Scientist: The target is an AraC family transcriptional regulator from unclassified Actinomycetota, possibly a single domain of it.

Target sequence: MPEVNPHLEVMPAWVRAGIRVQVPMAELHETFGPIYEKVSNAVTAGGGDIIGPAYACYFGEPTDIIDVEIGFGISAPIVSDELTVTQVPSAEVVVGTHIGPYEQLEDSYEKLVPWMVTNDIDLADHMYELYDTMPGDDPAGPITRLVFPMR

Starting minibinder: MEREERKVRILRIVFRILLIHFSGFFGGGGLFDPEERLEILDKLFSDVKTPDEYIEFLEDQIKNEDNEENKRFLRTLLRIVEKVR

Predicted complex (target, then binder):
Amino acid sequence: MPEVNPHLEVMPAWVRAGIRVQVPMAELHETFGPIYEKVSNAVTAGGGDIIGPAYACYFGEPTDIIDVEIGFGISAPIVSDELTVTQVPSAEVVVGTHIGPYEQLEDSYEKLVPWMVTNDIDLADHMYELYDTMPGDDPAGPITRLVFPMR
Amino acid sequence: MEREERKVRILRIVFRILLIHFSGFFGGGGLFDPEERLEILDKLFSDVKTPDEYIEFLEDQIKNEDNEENKRFLRTLLRIVEKVR
Repeated sequence: MPEVNPHLEVMPAWVRAGIRVQVPMAELHETFGPIYEKVSNAVTAGGGDIIGPAYACYFGEPTDIIDVEIGFGISAPIVSDELTVTQVPSAEVVVGTHIGPYEQLEDSYEKLVPWMVTNDIDLADHMYELYDTMPGDDPAGPITRLVFPMR
Repeated sequence: MEREERKVRILRIVFRILLIHFSGFFGGGGLFDPEERLEILDKLFSDVKTPDEYIEFLEDQIKNEDNEENKRFLRTLLRIVEKVR
């Protein structure tokens, strides 16, 4: 099992560009690819520069409808009719790092919860999966940060 | 009291994220229809429970469950609840 290393860290300010959708949970697996393509094209059309990470930001409590923003980190803010561009301030967050296949993400969440409970963490209403590398880029498999802002 | 509320909030948020991943989001097999699992989560969090009541609820759900992927989901939840008892 990859080590998750749950901890608090100060996440630097960053700029994200994405598209926020509300989709049925059953349709989610088909949703991400087309949205990443749209975001990439719209960032380029707006004169922006994608620097990463690719992200999914889940808002609120998931129901049968998932409220998620999908996109990329960019180097500087841009103006776009298609994108939500957010300047995220520096903040202290809970981070866990998953190294391995996405199909094993549940193992990392299983390790994060006892740590967060023990440390009496007061979670915000949103969280990120930050896809730092792609499958095939690293022999150990993709690297995904699981990031929980606090209230 | 506030500490317990924060614990339940962590469980509620993470269990619903886990449901996304157990529904085959990243190419897993099994069920793509999350509605049964969502109903179980809604019932799990519908009232204030003691740690033992969370465990008893999940154990009862596992006992009555015929689908192996649903059981795997429920067993993952049970392991988490046992660790934070």

Colleague: The structures and binding effects are all computed, not measured, and may be mistaken.

Scientist: What do Ile10Phe and Ile20Leu do to the binder in round one?

Colleague: They are predicted to weaken binding greatly. In the binder's first helix, Ile10 nestles among target Val113, Met116, Val117, Ile121 and Leu123, while Ile20 meets target Leu28, Tyr58 and Ile66. The mutant cannot be placed reliably, so poor fit at these hydrophobic sites is only a guess.

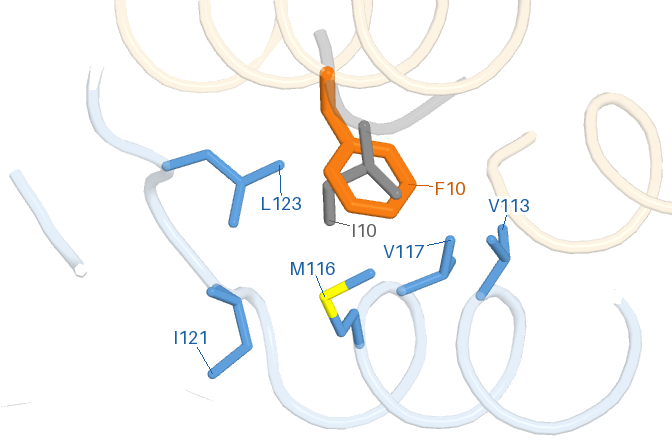
Ile10Phe with target Val113, Met116, Val117, Ile121 and Leu123, showing the old side chain in gray, the new in orange and target residues in blue. These views use one predicted model apiece and draw its polar contacts as dashes; the discussion ignores those that don't recur across predictions.

Scientist: What about Ile13Thr with Arg16Tyr, in that same helix?

Colleague: The pair is predicted to be neutral and is not kept. Thr13 preserves the contact with target Leu123. Tyr16 still touches target Pro62, but lacks the arginine's hydrogen bond to that backbone and its contact with Glu61.

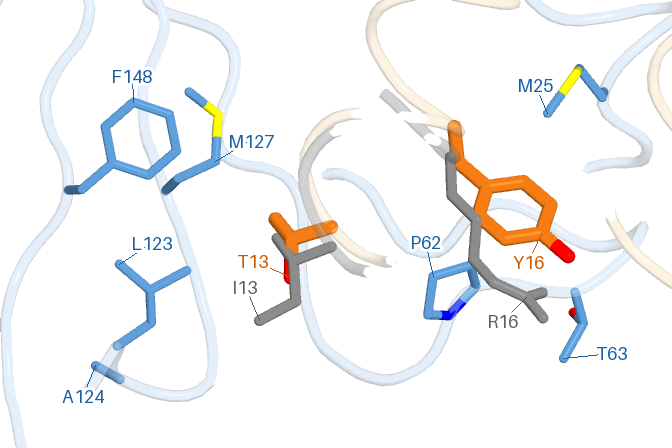
Arg16Tyr and Ile13Thr near target Pro62, Thr63 and Leu123.

Scientist: And Arg9Val with Phe26Met?

Colleague: They score level with the start, which remains the current lead. Valine gives up a salt bridge to target Asp125 and a backbone hydrogen bond to Leu123, but relieves a possible repulsion from Arg151. Methionine loses the ring's contacts with target Tyr102, Leu105 and Tyr131. Those interactions may be dispensable, or the effects may cancel.

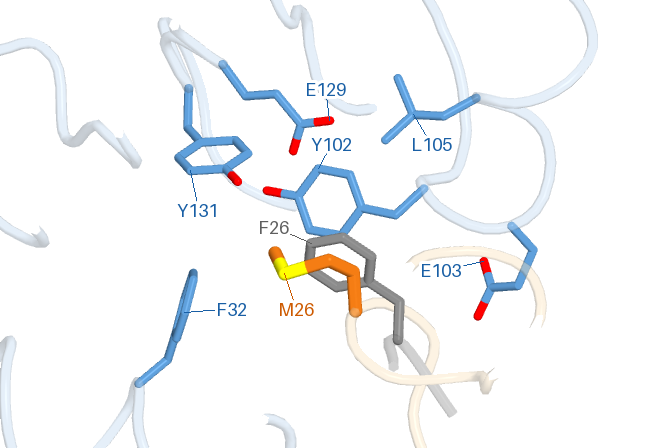
Phe26Met near target Tyr102, Leu105 and Tyr131.

Scientist: How do Leu19Trp and the loop mutation Phe32Tyr fare?

Colleague: Binding is predicted to be about unchanged, and neither is retained. Tryptophan rests against target Met25 as leucine does, so the larger ring finds no new partner. Binder position 32 has no lasting contact either way.

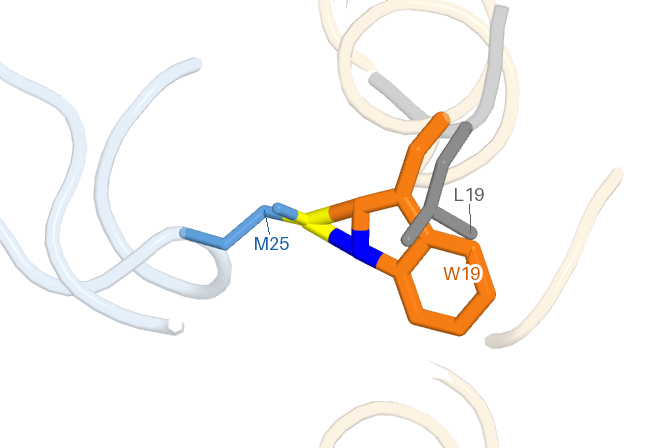
Leu19Trp beside target Met25.

Scientist: What happens when Arg16Tyr is paired with Gly24Val?

Colleague: This design is predicted to bind better and becomes the current lead. Tyr16 now lies along target Glu61, Pro62, Thr63 and Ile66, hydrogen bonding to the Thr63 backbone. Val24 reaches target Leu28 and His29, where glycine only grazes His29. Both plausibly bury more surface, though Arg16Tyr's earlier neutral pairing cautions against crediting it alone.

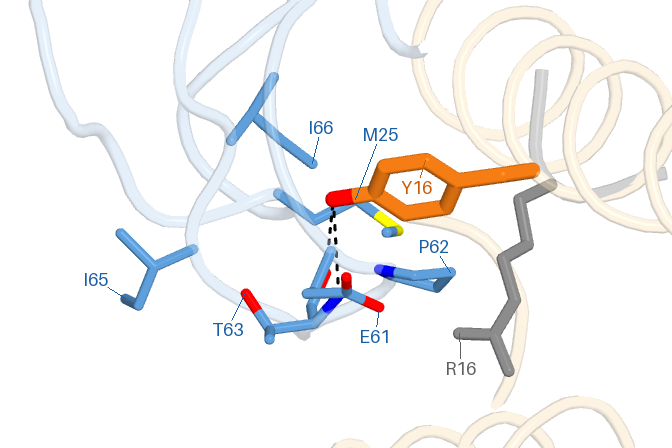
Arg16Tyr with target Glu61, Pro62, Thr63 and Ile66.

Scientist: On that background, what do Ile17Lys and Phe25Leu do?

Colleague: They are predicted to be beneficial, and both join the current lead. Lys17 keeps isoleucine's contacts with target Tyr58, Tyr109 and Met127 and adds a salt bridge to Glu129, which binder His21 releases. Lysine probably suits this site because its long hydrocarbon stem carries a charged tip. Leu25 keeps target Glu103 but loses Tyr102, and the two effects cannot be separated.

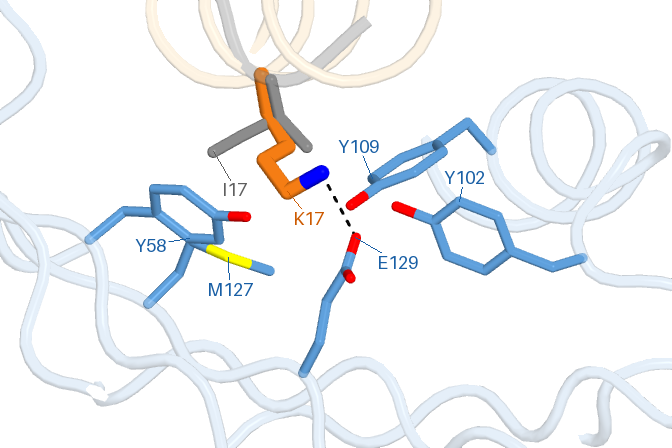
Ile17Lys with target Tyr58, Tyr109, Met127 and Glu129.

Scientist: What about Ile10Lys with Tyr16Arg?

Colleague: That scores below the current lead. Lys10 hydrogen bonds to the backbone of target Ile121 but loses Val113, and its charge has no acidic partner in this hydrophobic patch. Arg16 keeps only target Pro62, so either mutation could be costly.

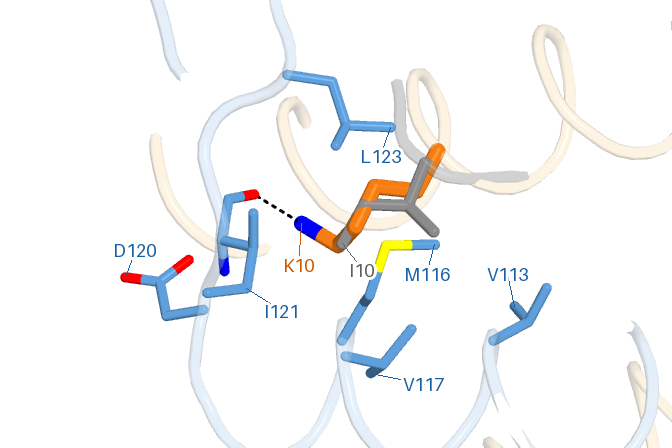
Ile10Lys among target Val113, Met116, Val117, Ile121 and Leu123.

Scientist: And Pro34Leu in the second helix, with Leu77Val in the fourth?

Colleague: The prediction is weaker binding. Leu34 gains a contact with target Met25, while position 77 stays off the interface. Binder Leu41 loses target Pro62 and Thr63, perhaps because the helices shift, but the contacts give no clear cause.

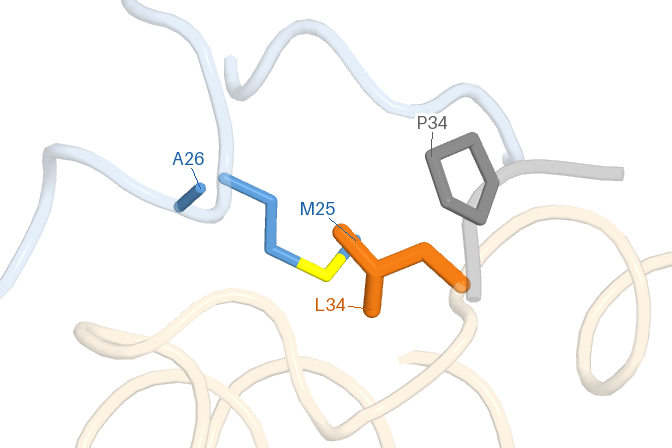
Pro34Leu near target Met25 and Ala26, with the old binder overlaid on the new pose.

Scientist: How does Ile10Phe do alongside His21Met?

Colleague: It scores far below the current lead. Phe10 loses target Val113 and Ile121, suggesting that a broad ring fits less well than a branched chain. Met21 keeps target Leu105 but trades Tyr102 for Glu106, and may share the blame.

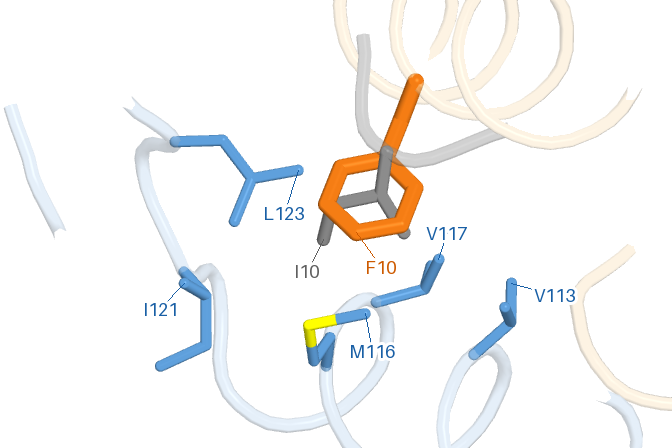
Ile10Phe among target Val113, Met116, Val117, Ile121 and Leu123.

Scientist: What comes of Tyr16Asp and Leu38Glu?

Colleague: They are predicted to be deleterious. Asp16 retains only target Pro62, and Glu38, in the second helix, loses leucine's contact with target Asp64. Both bring negative charge toward a loop already carrying Glu61 and Asp64, so repulsion may add to the lost packing.

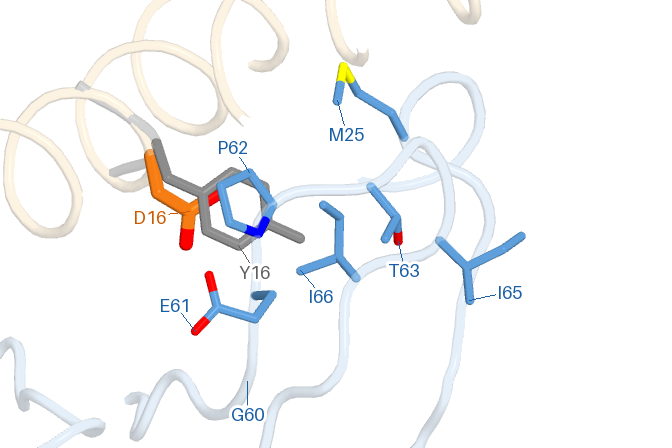
Tyr16Asp near target Glu61, Pro62, Thr63 and Ile66.

Scientist: What about Arg3Gln with Phe45Leu?

Colleague: This variant is predicted to bind worse. Near the start of the first helix, Gln3 still touches target Asp120 but, being uncharged, cannot keep arginine's salt bridge. In the second helix, the smaller Leu45 no longer reaches target Pro62.

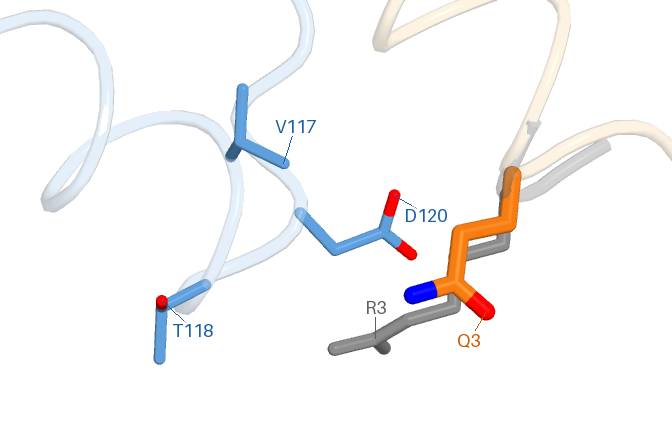
Arg3Gln near target Val117, Thr118 and Asp120.

Scientist: And Tyr16Arg with the loop mutation Gly27Ile?

Colleague: Together they score below the current lead. Arg16 again holds only target Pro62, without tyrosine's hydrogen bond to Thr63. Ile27 gains no stable contact where glycine skims target His29, and it may also stiffen the binder's loop.

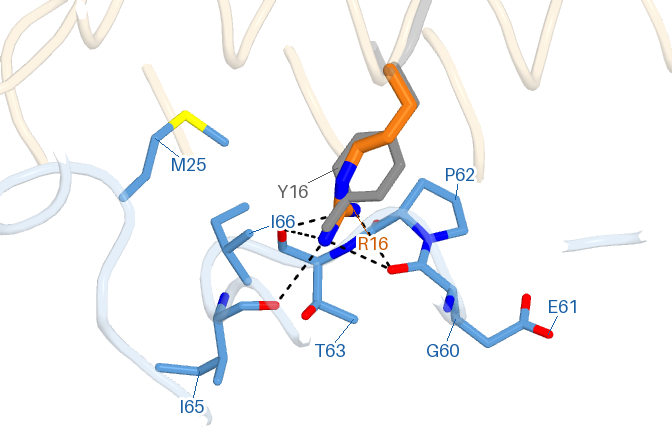
Tyr16Arg beside target Glu61, Pro62, Thr63 and Ile66.

Scientist: Suppose Phe45Leu comes with Arg3Leu instead?

Colleague: That is predicted to weaken binding. Leu3 loses target Asp120 altogether, and Leu45 again misses Pro62. Binder Arg6 gains a salt bridge to target Asp122, which apparently does not compensate.

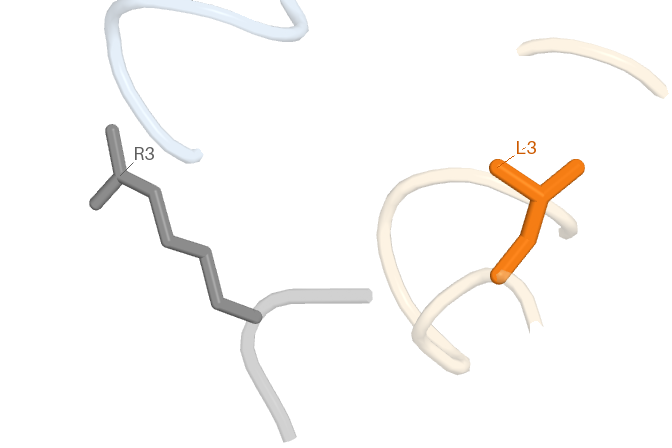
Arg3Leu, with the old binder overlaid on the new pose and no target residue near enough to draw.

Scientist: What do Leu11Lys and Arg79Lys do?

Colleague: They are predicted to be strongly deleterious. Lys79, in the fourth helix, loses arginine's salt bridge to target Glu110. Position 11 only brushes target Val113 before and after. A charge there might disturb the binder's own packing, but the contacts do not explain so large a drop.

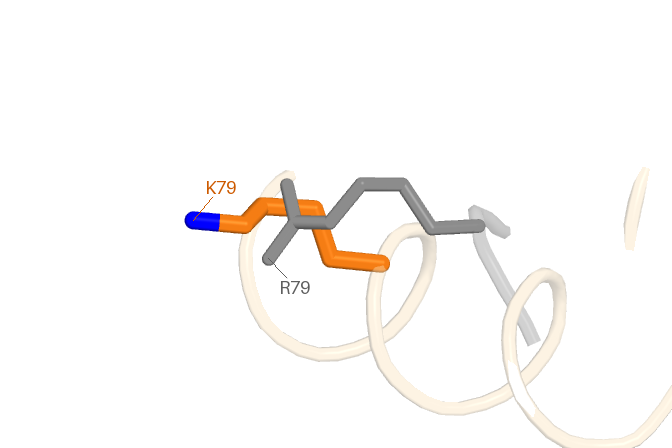
Arg79Lys, with the old binder overlaid on the new pose and no target residue near enough to draw.

Scientist: And Arg79Lys with Ile20Tyr?

Colleague: The design is predicted to bind worse. Here Lys79 keeps the bridge to target Glu110, so lysine can make it. Tyr20 retains target Tyr58 and Ile66, adds Leu28 and Phe32, and hydrogen bonds to Tyr58. Binder His21 and Val24 lose some partners, so the ring may displace its neighbours, but the cause is unclear.

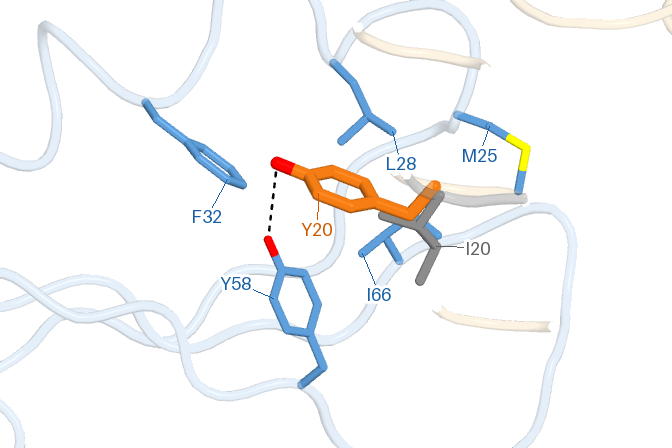
Ile20Tyr with target Leu28, Phe32, Tyr58 and Ile66.

Scientist: How about Arg3Leu with Phe22Lys?

Colleague: Weaker binding is predicted. Lys22 replaces the ring's contact with target Glu106 with a salt bridge, but Leu3 forfeits the bridge to Asp120. Binder Glu4 also ends up near that aspartate, where like charges may repel.

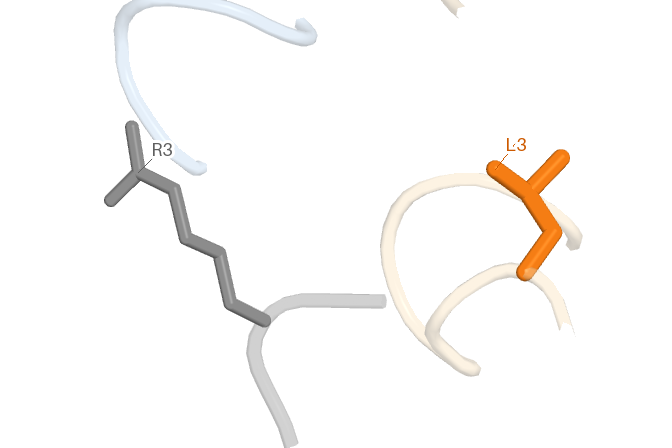
Arg3Leu, with the old binder laid over the new pose and no target residue within drawing range.

Scientist: What is the effect of Ile20Met and Gly28Tyr?

Colleague: They score below the current lead. Met20 adds target Leu28 and Pro62 to isoleucine's partners, and Tyr28, in the binder's loop, leans on target His29, which glycine hardly reaches. Yet binder Tyr16 loses target Glu61 and Thr63, so the added bulk may cost existing interactions.

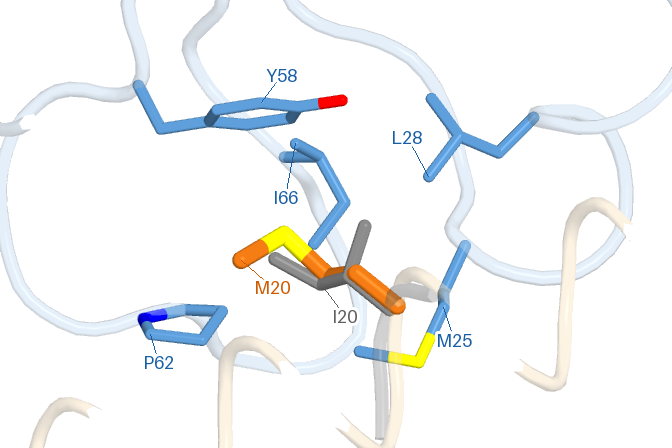
Ile20Met with target Leu28, Tyr58, Pro62 and Ile66.

Scientist: And Ile10Lys with Val24Asn?

Colleague: That pair is predicted to be deleterious. Lys10 again hydrogen bonds to the target's Ile121 backbone while losing Val113. Asn24 bonds to the backbone of target His29 but loses Phe32. The new hydrogen bonds may not repay the cost of burying polar groups.

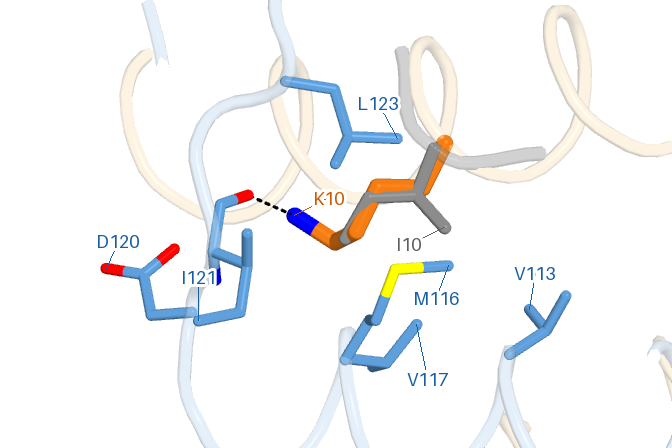
Ile10Lys with target Val113, Met116, Val117, Ile121 and Leu123.

Scientist: What about Ile10Pro with Tyr16Leu?

Colleague: They are predicted to weaken binding sharply. Pro10 loses target Val113 and Ile121 and, lacking a backbone amide hydrogen, probably distorts the first helix. Leu16 touches only target Gly60, giving up all of tyrosine's partners.

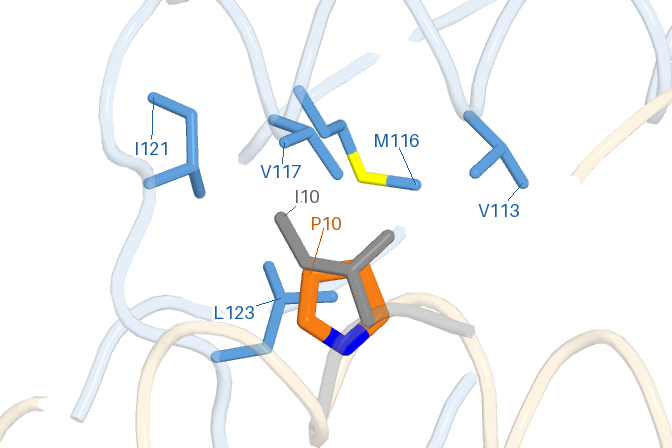
Ile10Pro among target Val113, Met116, Val117, Ile121 and Leu123.

Scientist: Which design comes out best overall?

Colleague: The one from round six, carrying Arg16Tyr, Ile17Lys, Gly24Val and Phe25Leu. It is predicted to bind far better than the start, with a confidently modelled interface.

Final sequence: MEREERKVRILRIVFYKLLIHFSVLFGGGGLFDPEERLEILDKLFSDVKTPDEYIEFLEDQIKNEDNEENKRFLRTLLRIVEKVR

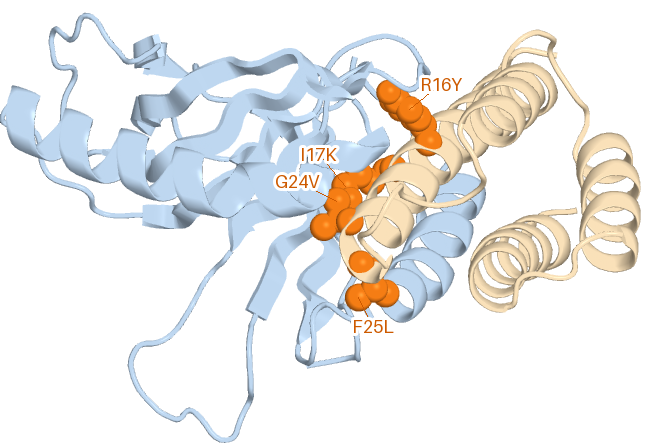
The final complex, with the target in pale blue, the binder in pale orange and side chains that differ from the start as orange spheres.

Scientist: So what does this target want from a binder?

Colleague: The predictions favor a first helix that carries most of the interface, though mutations always come in pairs, so individual roles are inferred. Binder position 10 appears to need a branched hydrophobic side chain against target Val113, Met116, Val117, Ile121 and Leu123. The favored design also has tyrosine at 16 along the target's Glu61 to Thr63 loop, lysine at 17 reaching Glu129, isoleucine at 20 against Tyr58 and Ile66, and valine at 24 against Leu28, His29 and Phe32. Binder Arg3 and Arg79 supply positive charge for target Asp120 and Glu110, while binder Phe45 covers target Pro62.

The predictions argue against aromatic, charged or proline residues at 10, extra bulk at 20, removing the charge at 3, and acidic residues facing target Glu61 and Asp64. They favor preserving this fit over adding contacts that disturb it.